Shaping a nanobody against RibT

A cysteine sits among the helical side chains of this site, flanked by a leucine and a valine that give it a small nonpolar neighbourhood within an otherwise rather polar surface. The target is the riboflavin biosynthesis protein RibT from Sinobaca, and the binder is a nanobody. Every structure here is computed, and every effect on binding is a prediction, not a measurement.

Target sequence: MFMKFKPAQRKIAMGLLSYTPEEKSIKLLLETVQKYETESSWELFLWKEKEDIVGVIGIVNETENTVRLQHLCINPSYRGEGLGRKMVEVMQQRLQKNMVPSDAVKSFLESCQQEETQST

Starting nanobody: QVQLQESGGGLVQPGGSLRLSCAASGLISIFGSWSWYRQAPGKERELVATTTFYNGSTQYADSVKGRFTISRDNAKNTVSLQMNSLKPEDTAVYYCNLISSFVGKKTEYWGQGTQVTVSS

A model of the two together, with the target as the first chain:
Amino acid sequence: MFMKFKPAQRKIAMGLLSYTPEEKSIKLLLETVQKYETESSWELFLWKEKEDIVGVIGIVNETENTVRLQHLCINPSYRGEGLGRKMVEVMQQRLQKNMVPSDAVKSFLESCQQEETQST
Amino acid sequence: QVQLQESGGGLVQPGGSLRLSCAASGLISIFGSWSWYRQAPGKERELVATTTFYNGSTQYADSVKGRFTISRDNAKNTVSLQMNSLKPEDTAVYYCNLISSFVGKKTEYWGQGTQVTVSS
Repeated sequence: MFMKFKPAQRKIAMGLLSYTPEEKSIKLLLETVQKYETESSWELFLWKEKEDIVGVIGIVNETENTVRLQHLCINPSYRGEGLGRKMVEVMQQRLQKNMVPSDAVKSFLESCQQEETQST
Repeated sequence: QVQLQESGGGLVQPGGSLRLSCAASGLISIFGSWSWYRQAPGKERELVATTTFYNGSTQYADSVKGRFTISRDNAKNTVSLQMNSLKPEDTAVYYCNLISSFVGKKTEYWGQGTQVTVSS
């Protein structure tokens, strides 16, 4: 279930975002989180499974009908269960907008696609 | 419900070029894929080219490699097929195809087709 990111959750959000290959350093990670905190077009959502926050989706609103999928990160312990695909599909359905991937998420989306074809 | 509308077909001389376009109405999953198929009179429908939304990977039939280019504009929900160095053998009705996947359910959509005729 998605909940909107709040500054009080900064530490757990940074932990999840650190799985992004482009977020190589603490400095870059803080800059990214700061965009989600300060830029109105940048929105971050946390995914909760039961009582644990286990994933994060970051989007950038580009037009009325289009968002960019900027971050898609999942706790390694929850990978391989189709959660990444579910998070993306639920978010896109909730927003009712076309979703365009950033380069940062493409390899993870490939991983989500392979899990679908193997496990189902 | 997604609907597809092709355009850009016509009559062209051998060696000429055409650009086909297909526009979709409705929400398309980031895990979807576009394809172009063609069907010549008396022959089975064959795959010409495919591209995926999330990474833009492409696949082409051997008979069109190097001459045809599939491209997409996810913000406009369109896919195009640039057809260069056209041959009489490329004469066919060309169909736009979209596979869209939400919540693990794939739905396949077809356009009405557009005629391409390559003749002296």

Numbering runs sequentially along each chain, not by an antibody scheme. The nanobody's CDR1 lies against the helical patch around target Cys112 and extends to the loop and strand from Gln96 to Pro101. CDR2 meets the helix carrying Glu110, and CDR3 the helix carrying Arg85 and Glu89. Substitutions are always in the nanobody, and the residues they touch are the target's. Each mutant is built on, and compared with, the best design so far, the incumbent.

We begin with phenylalanine 31 to alanine in CDR1 and asparagine 55 to arginine in CDR2. Phe31 rests against target Arg85, Val88, Glu89, Leu109 and Cys112, while Asn55 grazes Lys106 and Glu110. The predicted effect is negative, and no reliable pose emerges. Alanine probably leaves the nonpolar patch unfilled, though the arginine may contribute.

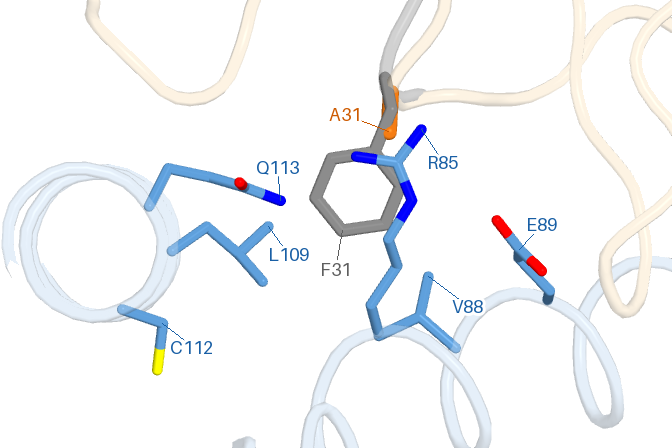
Phenylalanine 31 to alanine near target Val88, Leu109 and Cys112, with the old side chain gray, the new one orange and target residues blue. Throughout, dashed lines are the polar contacts of just the one model drawn; the description keeps to bonds found in a majority of the models.

The next mutant takes serine 29 to histidine, serine 101 to asparagine and phenylalanine 102 to tryptophan. Ser29 brushes target Gln92; in CDR3, Ser101 hydrogen-bonds to Arg85 and Phe102 leans on Gln92. Here the predicted effect is strongly negative. The placement is uncertain, and since every replacement is larger, crowding is a plausible cause.

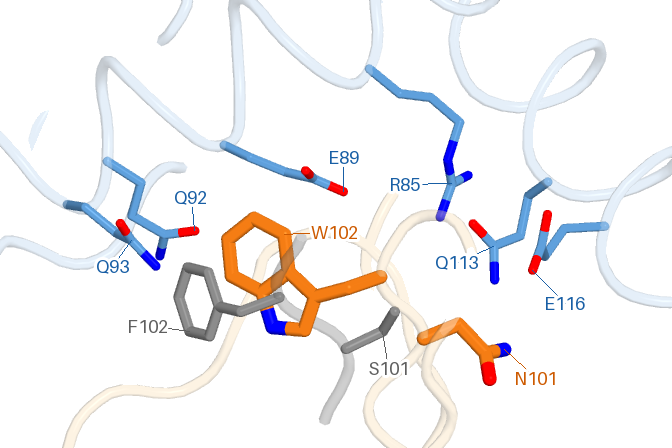
Phenylalanine 102 to tryptophan and serine 101 to asparagine, with target Arg85, Glu89 and Gln92.

Serine 29 to phenylalanine, at the edge of target Gln92, comes with phenylalanine 31 to arginine over the Cys112 patch. The pair has a large negative predicted effect and docks unconvincingly. An arginine would bring charge against Val88 and Leu109, close to the like charge of Arg85.

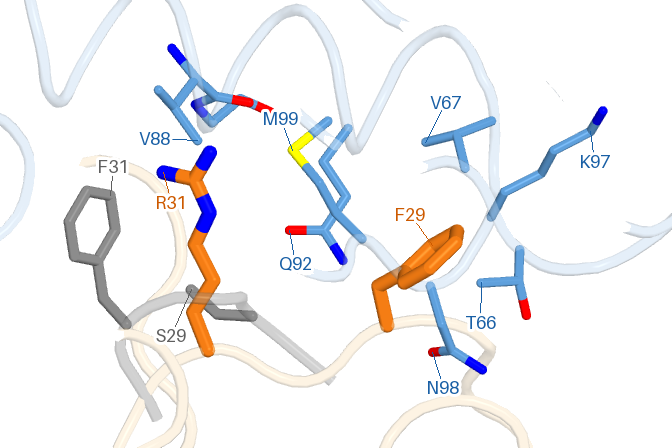
Phenylalanine 31 to arginine and serine 29 to phenylalanine, overlaid on the incumbent's pose near target Val88, Glu89 and Gln92.

Tyrosine 54 to threonine changes a CDR2 ring lying on target Leu109, Glu110 and Gln113, and valine 103 to leucine changes a CDR3 residue whose backbone bonds to Glu89. The predicted effect is neutral, so the incumbent stays. Thr54 keeps Leu109 and hydrogen-bonds to Gln113, the nanobody's Asn55 settles on Glu110, and Leu103 adds packing on Glu89 while Gly104 loses its bond there. Gains and losses seem to cancel.

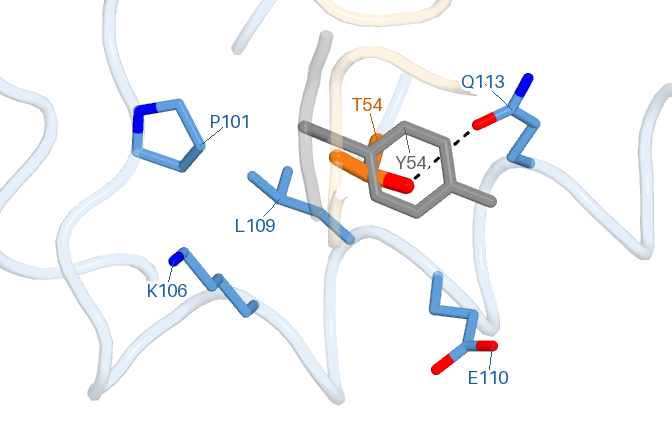
Tyrosine 54 to threonine beside target Leu109, Glu110 and Gln113.

Now leucine 27 goes to glycine and phenylalanine 31 to tyrosine, both in CDR1. Leu27 covers target Gln92, Gln96 and Lys97, and Phe31 the nonpolar patch. The predicted effect is sharply negative, with no settled pose. Glycine removes a packing surface and loosens the loop, and tyrosine's hydroxyl may fit the patch poorly.

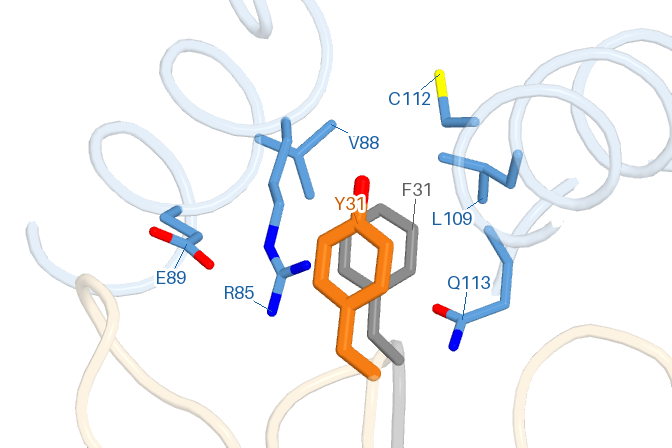
Phenylalanine 31 to tyrosine among target Arg85, Val88, Leu109 and Cys112.

Another mutant combines isoleucine 30 to leucine, phenylalanine 31 to glutamate and glycine 104 to asparagine. Beside Phe31, Ile30 touches target Met99 and Pro101 and bonds to Gln92 through its backbone; the backbone of Gly104 bonds to Glu89. A strongly negative effect is predicted, and the complex is poorly defined. Burying a carboxylate near Glu89 is one likely cost.

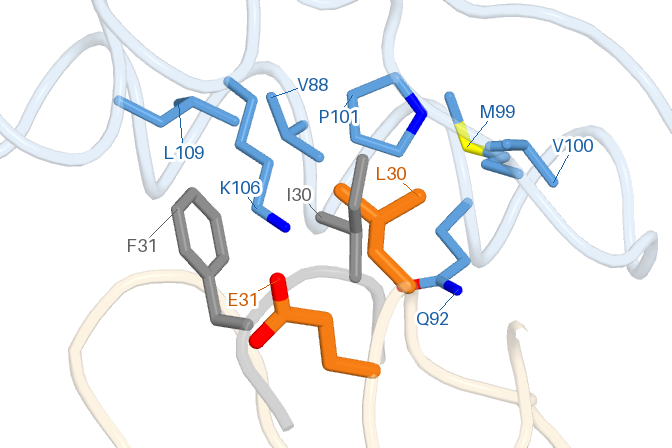
Isoleucine 30 to leucine and phenylalanine 31 to glutamate, with target Val88, Gln92, Met99 and Pro101.

Isoleucine 30 to proline, phenylalanine 31 to histidine and tyrosine 54 to arginine together alter the side chains facing target Met99, Cys112 and Leu109. Their predicted effect is heavily negative, without a dependable pose. Proline lacks a backbone hydrogen to donate, and the other replacements are more polar, so several causes are possible.

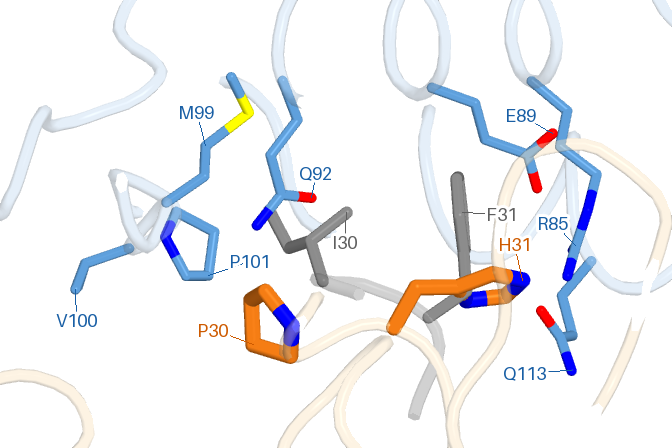
Phenylalanine 31 to histidine and isoleucine 30 to proline, overlaid on the incumbent's pose near target Glu89, Gln92 and Met99.

Glycine 26 to tyrosine, at a CDR1 position with no stable contact, accompanies phenylalanine 31 to tyrosine and tyrosine 54 to phenylalanine, whose original rings both touch target Leu109. The predicted effect is markedly negative and the docking unresolved. Tyr31 is shared with an earlier loss, which casts suspicion on its hydroxyl, but replacing glycine could also strain the loop.

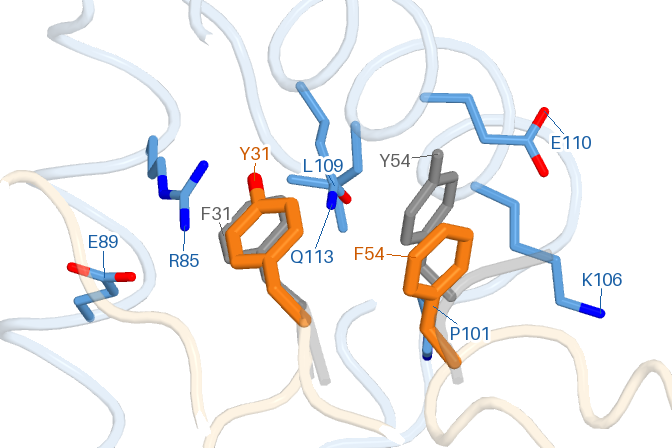
Phenylalanine 31 to tyrosine and tyrosine 54 to phenylalanine, with target Arg85, Leu109, Glu110 and Gln113.

Leucine 27 to tryptophan is paired with valine 103 to leucine. The old residues meet target Gln92, Gln96 and Lys97, and Glu89, respectively. The predicted effect is positive, and this mutant becomes the incumbent. Trp27 spreads onto Gln93 and Asn98 and hydrogen-bonds to Gln96; a broad ring with an NH donor plausibly suits these amides. Leu103 reaches Lys86, although the nanobody's Phe102 leaves Gln92 and Gly104 releases Glu89.

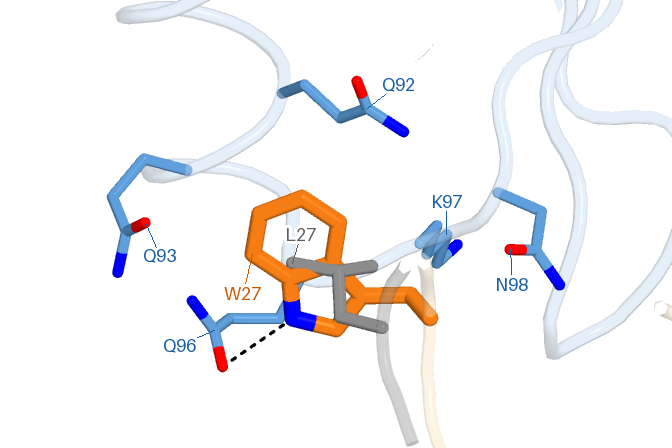
Leucine 27 to tryptophan against target Gln92, Gln93, Gln96, Lys97 and Asn98.

Tryptophan 27 to leucine and leucine 103 to valine then restore the earlier residues at the target's Gln96 loop and by Lys86, alongside serine 33 to threonine, a CDR1 position with no steady partner. This gives a negative predicted effect. The earlier contacts return, and Thr33 only skims Gln113. The reversal supports the Trp27 and Leu103 pair without separating them.

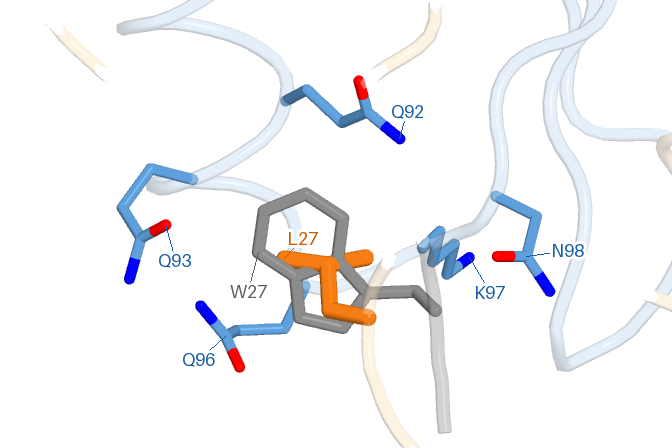
Tryptophan 27 to leucine, with target Gln92, Gln93 and Gln96.

The following mutant carries isoleucine 30 to glycine, tyrosine 54 to histidine and leucine 103 to isoleucine. Ile30 lies on target Met99, Pro101 and Leu109, Tyr54 on the Glu110 helix, and Leu103 on Lys86. The effect is predicted to be strongly negative, and no trustworthy arrangement appears. Glycine may cost both nonpolar contact and loop rigidity.

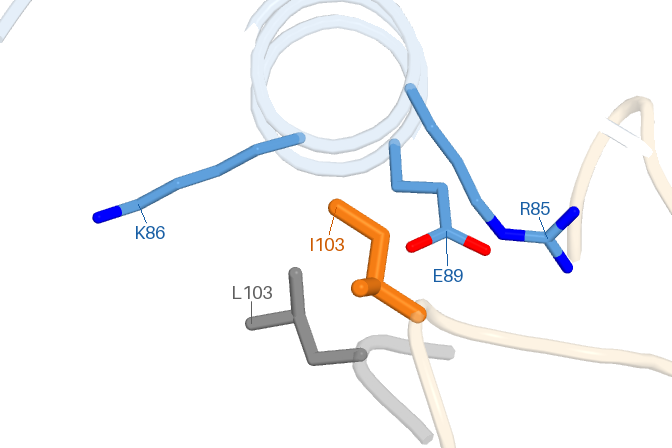
Leucine 103 to isoleucine, overlaid on the incumbent's pose beside target Arg85, Lys86 and Glu89.

Threonine 52 to arginine changes a CDR2 residue without steady contact, and serine 101 to threonine changes the partner of target Arg85. With a positive predicted effect, both are carried forward. Thr101 bonds to Arg85 through its backbone, the nanobody's Tyr54 gains a hydrogen bond to Glu110, and Leu103 shifts from Lys86 to Glu89. Arg52 finds no lasting partner, so the loops may simply be better seated.

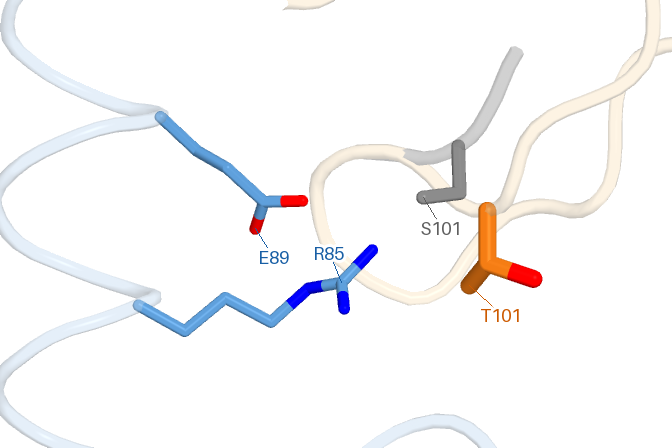
Serine 101 to threonine near target Arg85 and Glu89.

Tryptophan 34 to methionine in CDR1 joins isoleucine 99 to lysine and serine 100 to glutamine in CDR3. None of the old residues holds a contact with the target. The predicted effect is positive, making this the incumbent. The new residues also stay off the target, so contacts do not explain the gain.

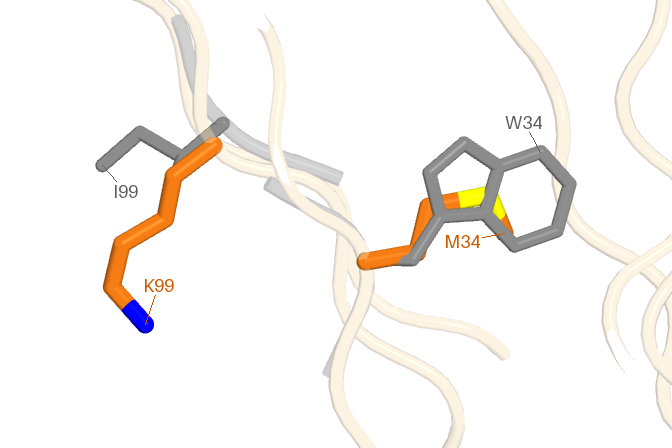
Tryptophan 34 to methionine and isoleucine 99 to lysine, with no target residue close enough to draw.

Next come tryptophan 27 to serine and asparagine 55 to tryptophan. Trp27 spans the target's Gln96 loop, while Asn55 now touches Lys106 and hydrogen-bonds to Glu110. The predicted effect is large and negative. Ser27 hardly reaches Gln96 and Lys97, the nanobody's Ile28 loses a backbone bond to Asn98, and Tyr54 loses Leu109 and its Glu110 bond. Trp55 covers Pro101, Lys106, Leu109 and Glu110, but apparently cannot compensate, and may displace its neighbour.

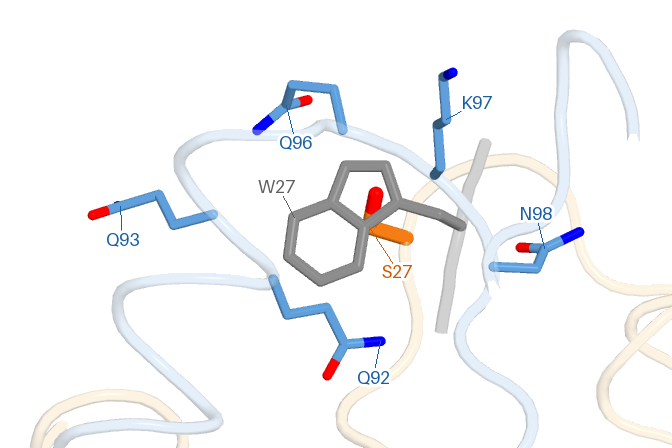
Tryptophan 27 to serine, with target Gln92, Gln96, Lys97 and Asn98.

In CDR2, phenylalanine 53 goes to tyrosine and tyrosine 54 to tryptophan. Phe53 grazes target Pro101, and Tyr54 lies along Leu109, Glu110 and Gln113. The predicted effect is negligible, and neither is kept. Both rings retain their predecessors' contacts, including the Glu110 hydrogen bond, and the nanobody's Ile30 picks up Leu109. This edge seems to have room for either ring.

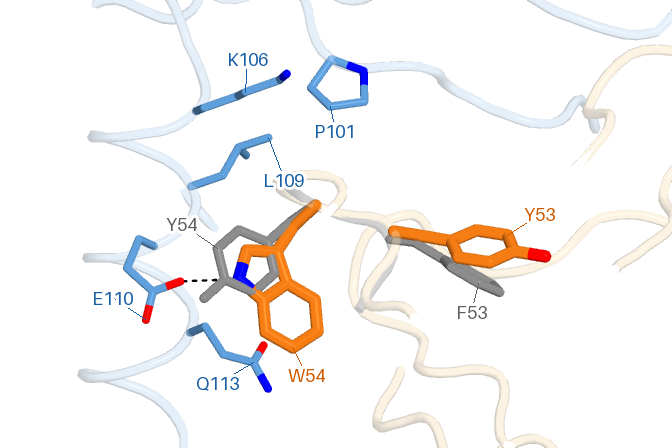
Tyrosine 54 to tryptophan and phenylalanine 53 to tyrosine near target Pro101, Leu109, Glu110 and Gln113.

Threonine 101 to valine is tested with phenylalanine 102 to tyrosine. In the incumbent, Thr101 bonds to target Glu116 as well as Arg85, and Phe102 rests on Glu89 and Gln93. The predicted effect comes out negative. Tyr102 keeps its partners, but Val101 loses Glu116, and Leu103 stops packing on Glu89. Valine has threonine's shape without its hydroxyl, the likeliest missing piece.

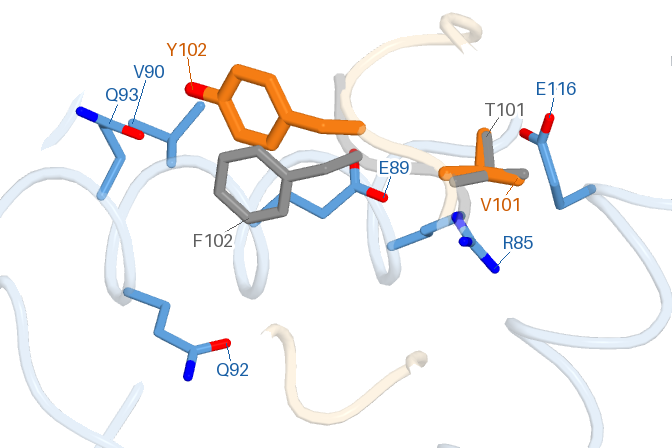
Phenylalanine 102 to tyrosine and threonine 101 to valine, with target Arg85, Glu89, Gln93 and Glu116.

Phenylalanine 31 to arginine returns with asparagine 55 to glutamine and leucine 103 to isoleucine. Phe31 now reaches target Gln113 besides its original patch, Asn55 bonds to Glu110, and Leu103 lies on Glu89. A steeply negative effect is predicted, with the binding mode left uncertain. Charge in the nonpolar patch is a likelier culprit than the conservative substitutions.

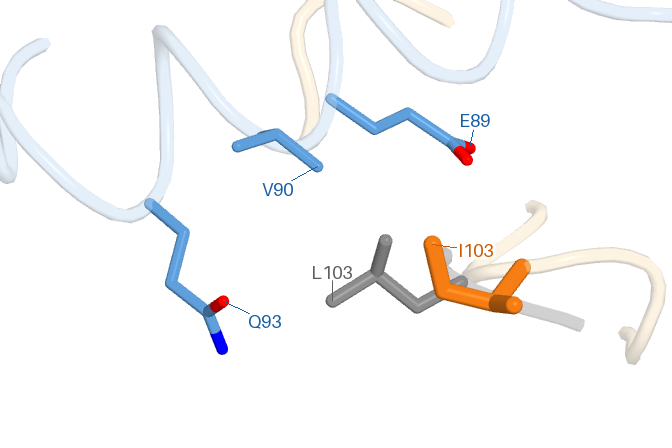
Leucine 103 to isoleucine, overlaid on the incumbent's pose near target Glu89, Val90 and Gln93.

Serine 29 to tyrosine and phenylalanine 31 to tryptophan enlarge the residues bordering target Gln92 and covering Cys112. The predicted effect is strongly negative. Trp31 keeps the same partners and Tyr29 presses on Gln92, but the nanobody's Trp27 loses Gln92 and Gln93, and Ile28 its bond to Asn98. The extra bulk seems to lever CDR1 out of position.

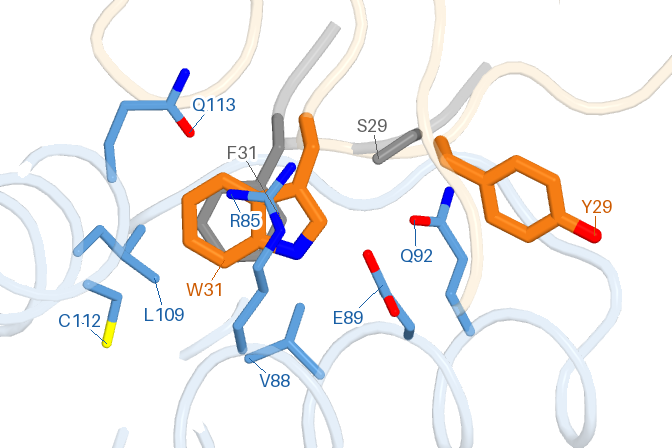
Phenylalanine 31 to tryptophan and serine 29 to tyrosine, with target Val88, Gln92, Leu109 and Cys112.

Isoleucine 28 to histidine changes a CDR1 residue whose backbone bonds to target Gln92 and Asn98, and phenylalanine 31 to aspartate changes the ring on the Cys112 patch. Together their predicted effect is severely negative, and the nanobody finds no convincing position. A short, charged aspartate probably neither fills the patch nor tolerates burial.

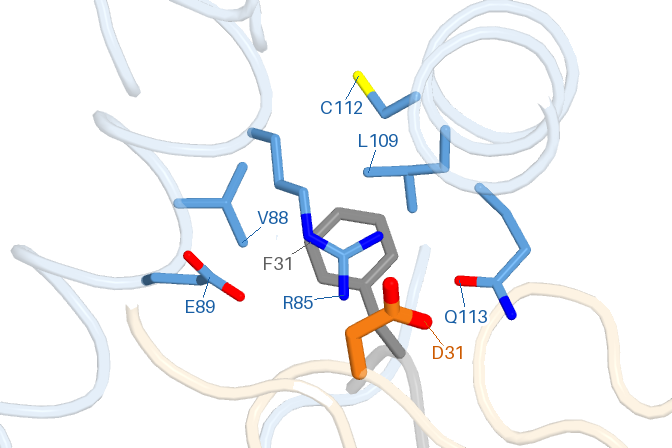
Phenylalanine 31 to aspartate, overlaid on the incumbent's pose among target Arg85, Val88, Leu109 and Cys112.

The best design is therefore the incumbent carrying Trp27, Met34, Arg52, Lys99, Gln100, Thr101 and Leu103. It is predicted to be far better than the start, with a confidently modelled interface.

Final nanobody: QVQLQESGGGLVQPGGSLRLSCAASGWISIFGSMSWYRQAPGKERELVATTRFYNGSTQYADSVKGRFTISRDNAKNTVSLQMNSLKPEDTAVYYCNLKQTFLGKKTEYWGQGTQVTVSS

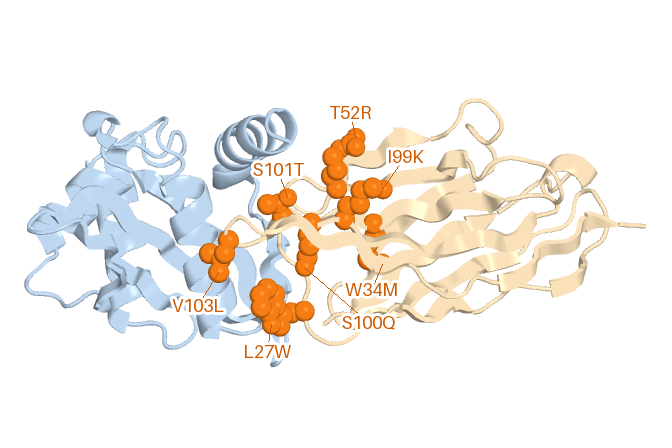
The final complex, with the target pale blue, the nanobody pale orange and side chains that differ from the start as orange spheres.

The predictions favor a binder that holds this target chiefly through CDR1. They favor phenylalanine at position 31, against target Val88, Leu109 and Cys112: every mutant replacing it loses ground, though always alongside other substitutions. They also favor tryptophan at 27 across the Gln96 loop, a small residue at 29, and isoleucines at 28 and 30, whose backbones bond to Gln92 and the latter of which covers Met99 and Pro101.

Around that core, position 54 accepts tyrosine, tryptophan or threonine, each able to touch target Leu109 and offer a hydrogen bond, with Asn55 nearby for Glu110. In CDR3 the predictions favor threonine at 101 for Glu116 and Arg85, and Phe102 and Leu103 against Glu89. They argue against charge or polar groups at 31, added bulk at 29 and 31, shrinking 27 or 30, and removing the hydroxyl at 101.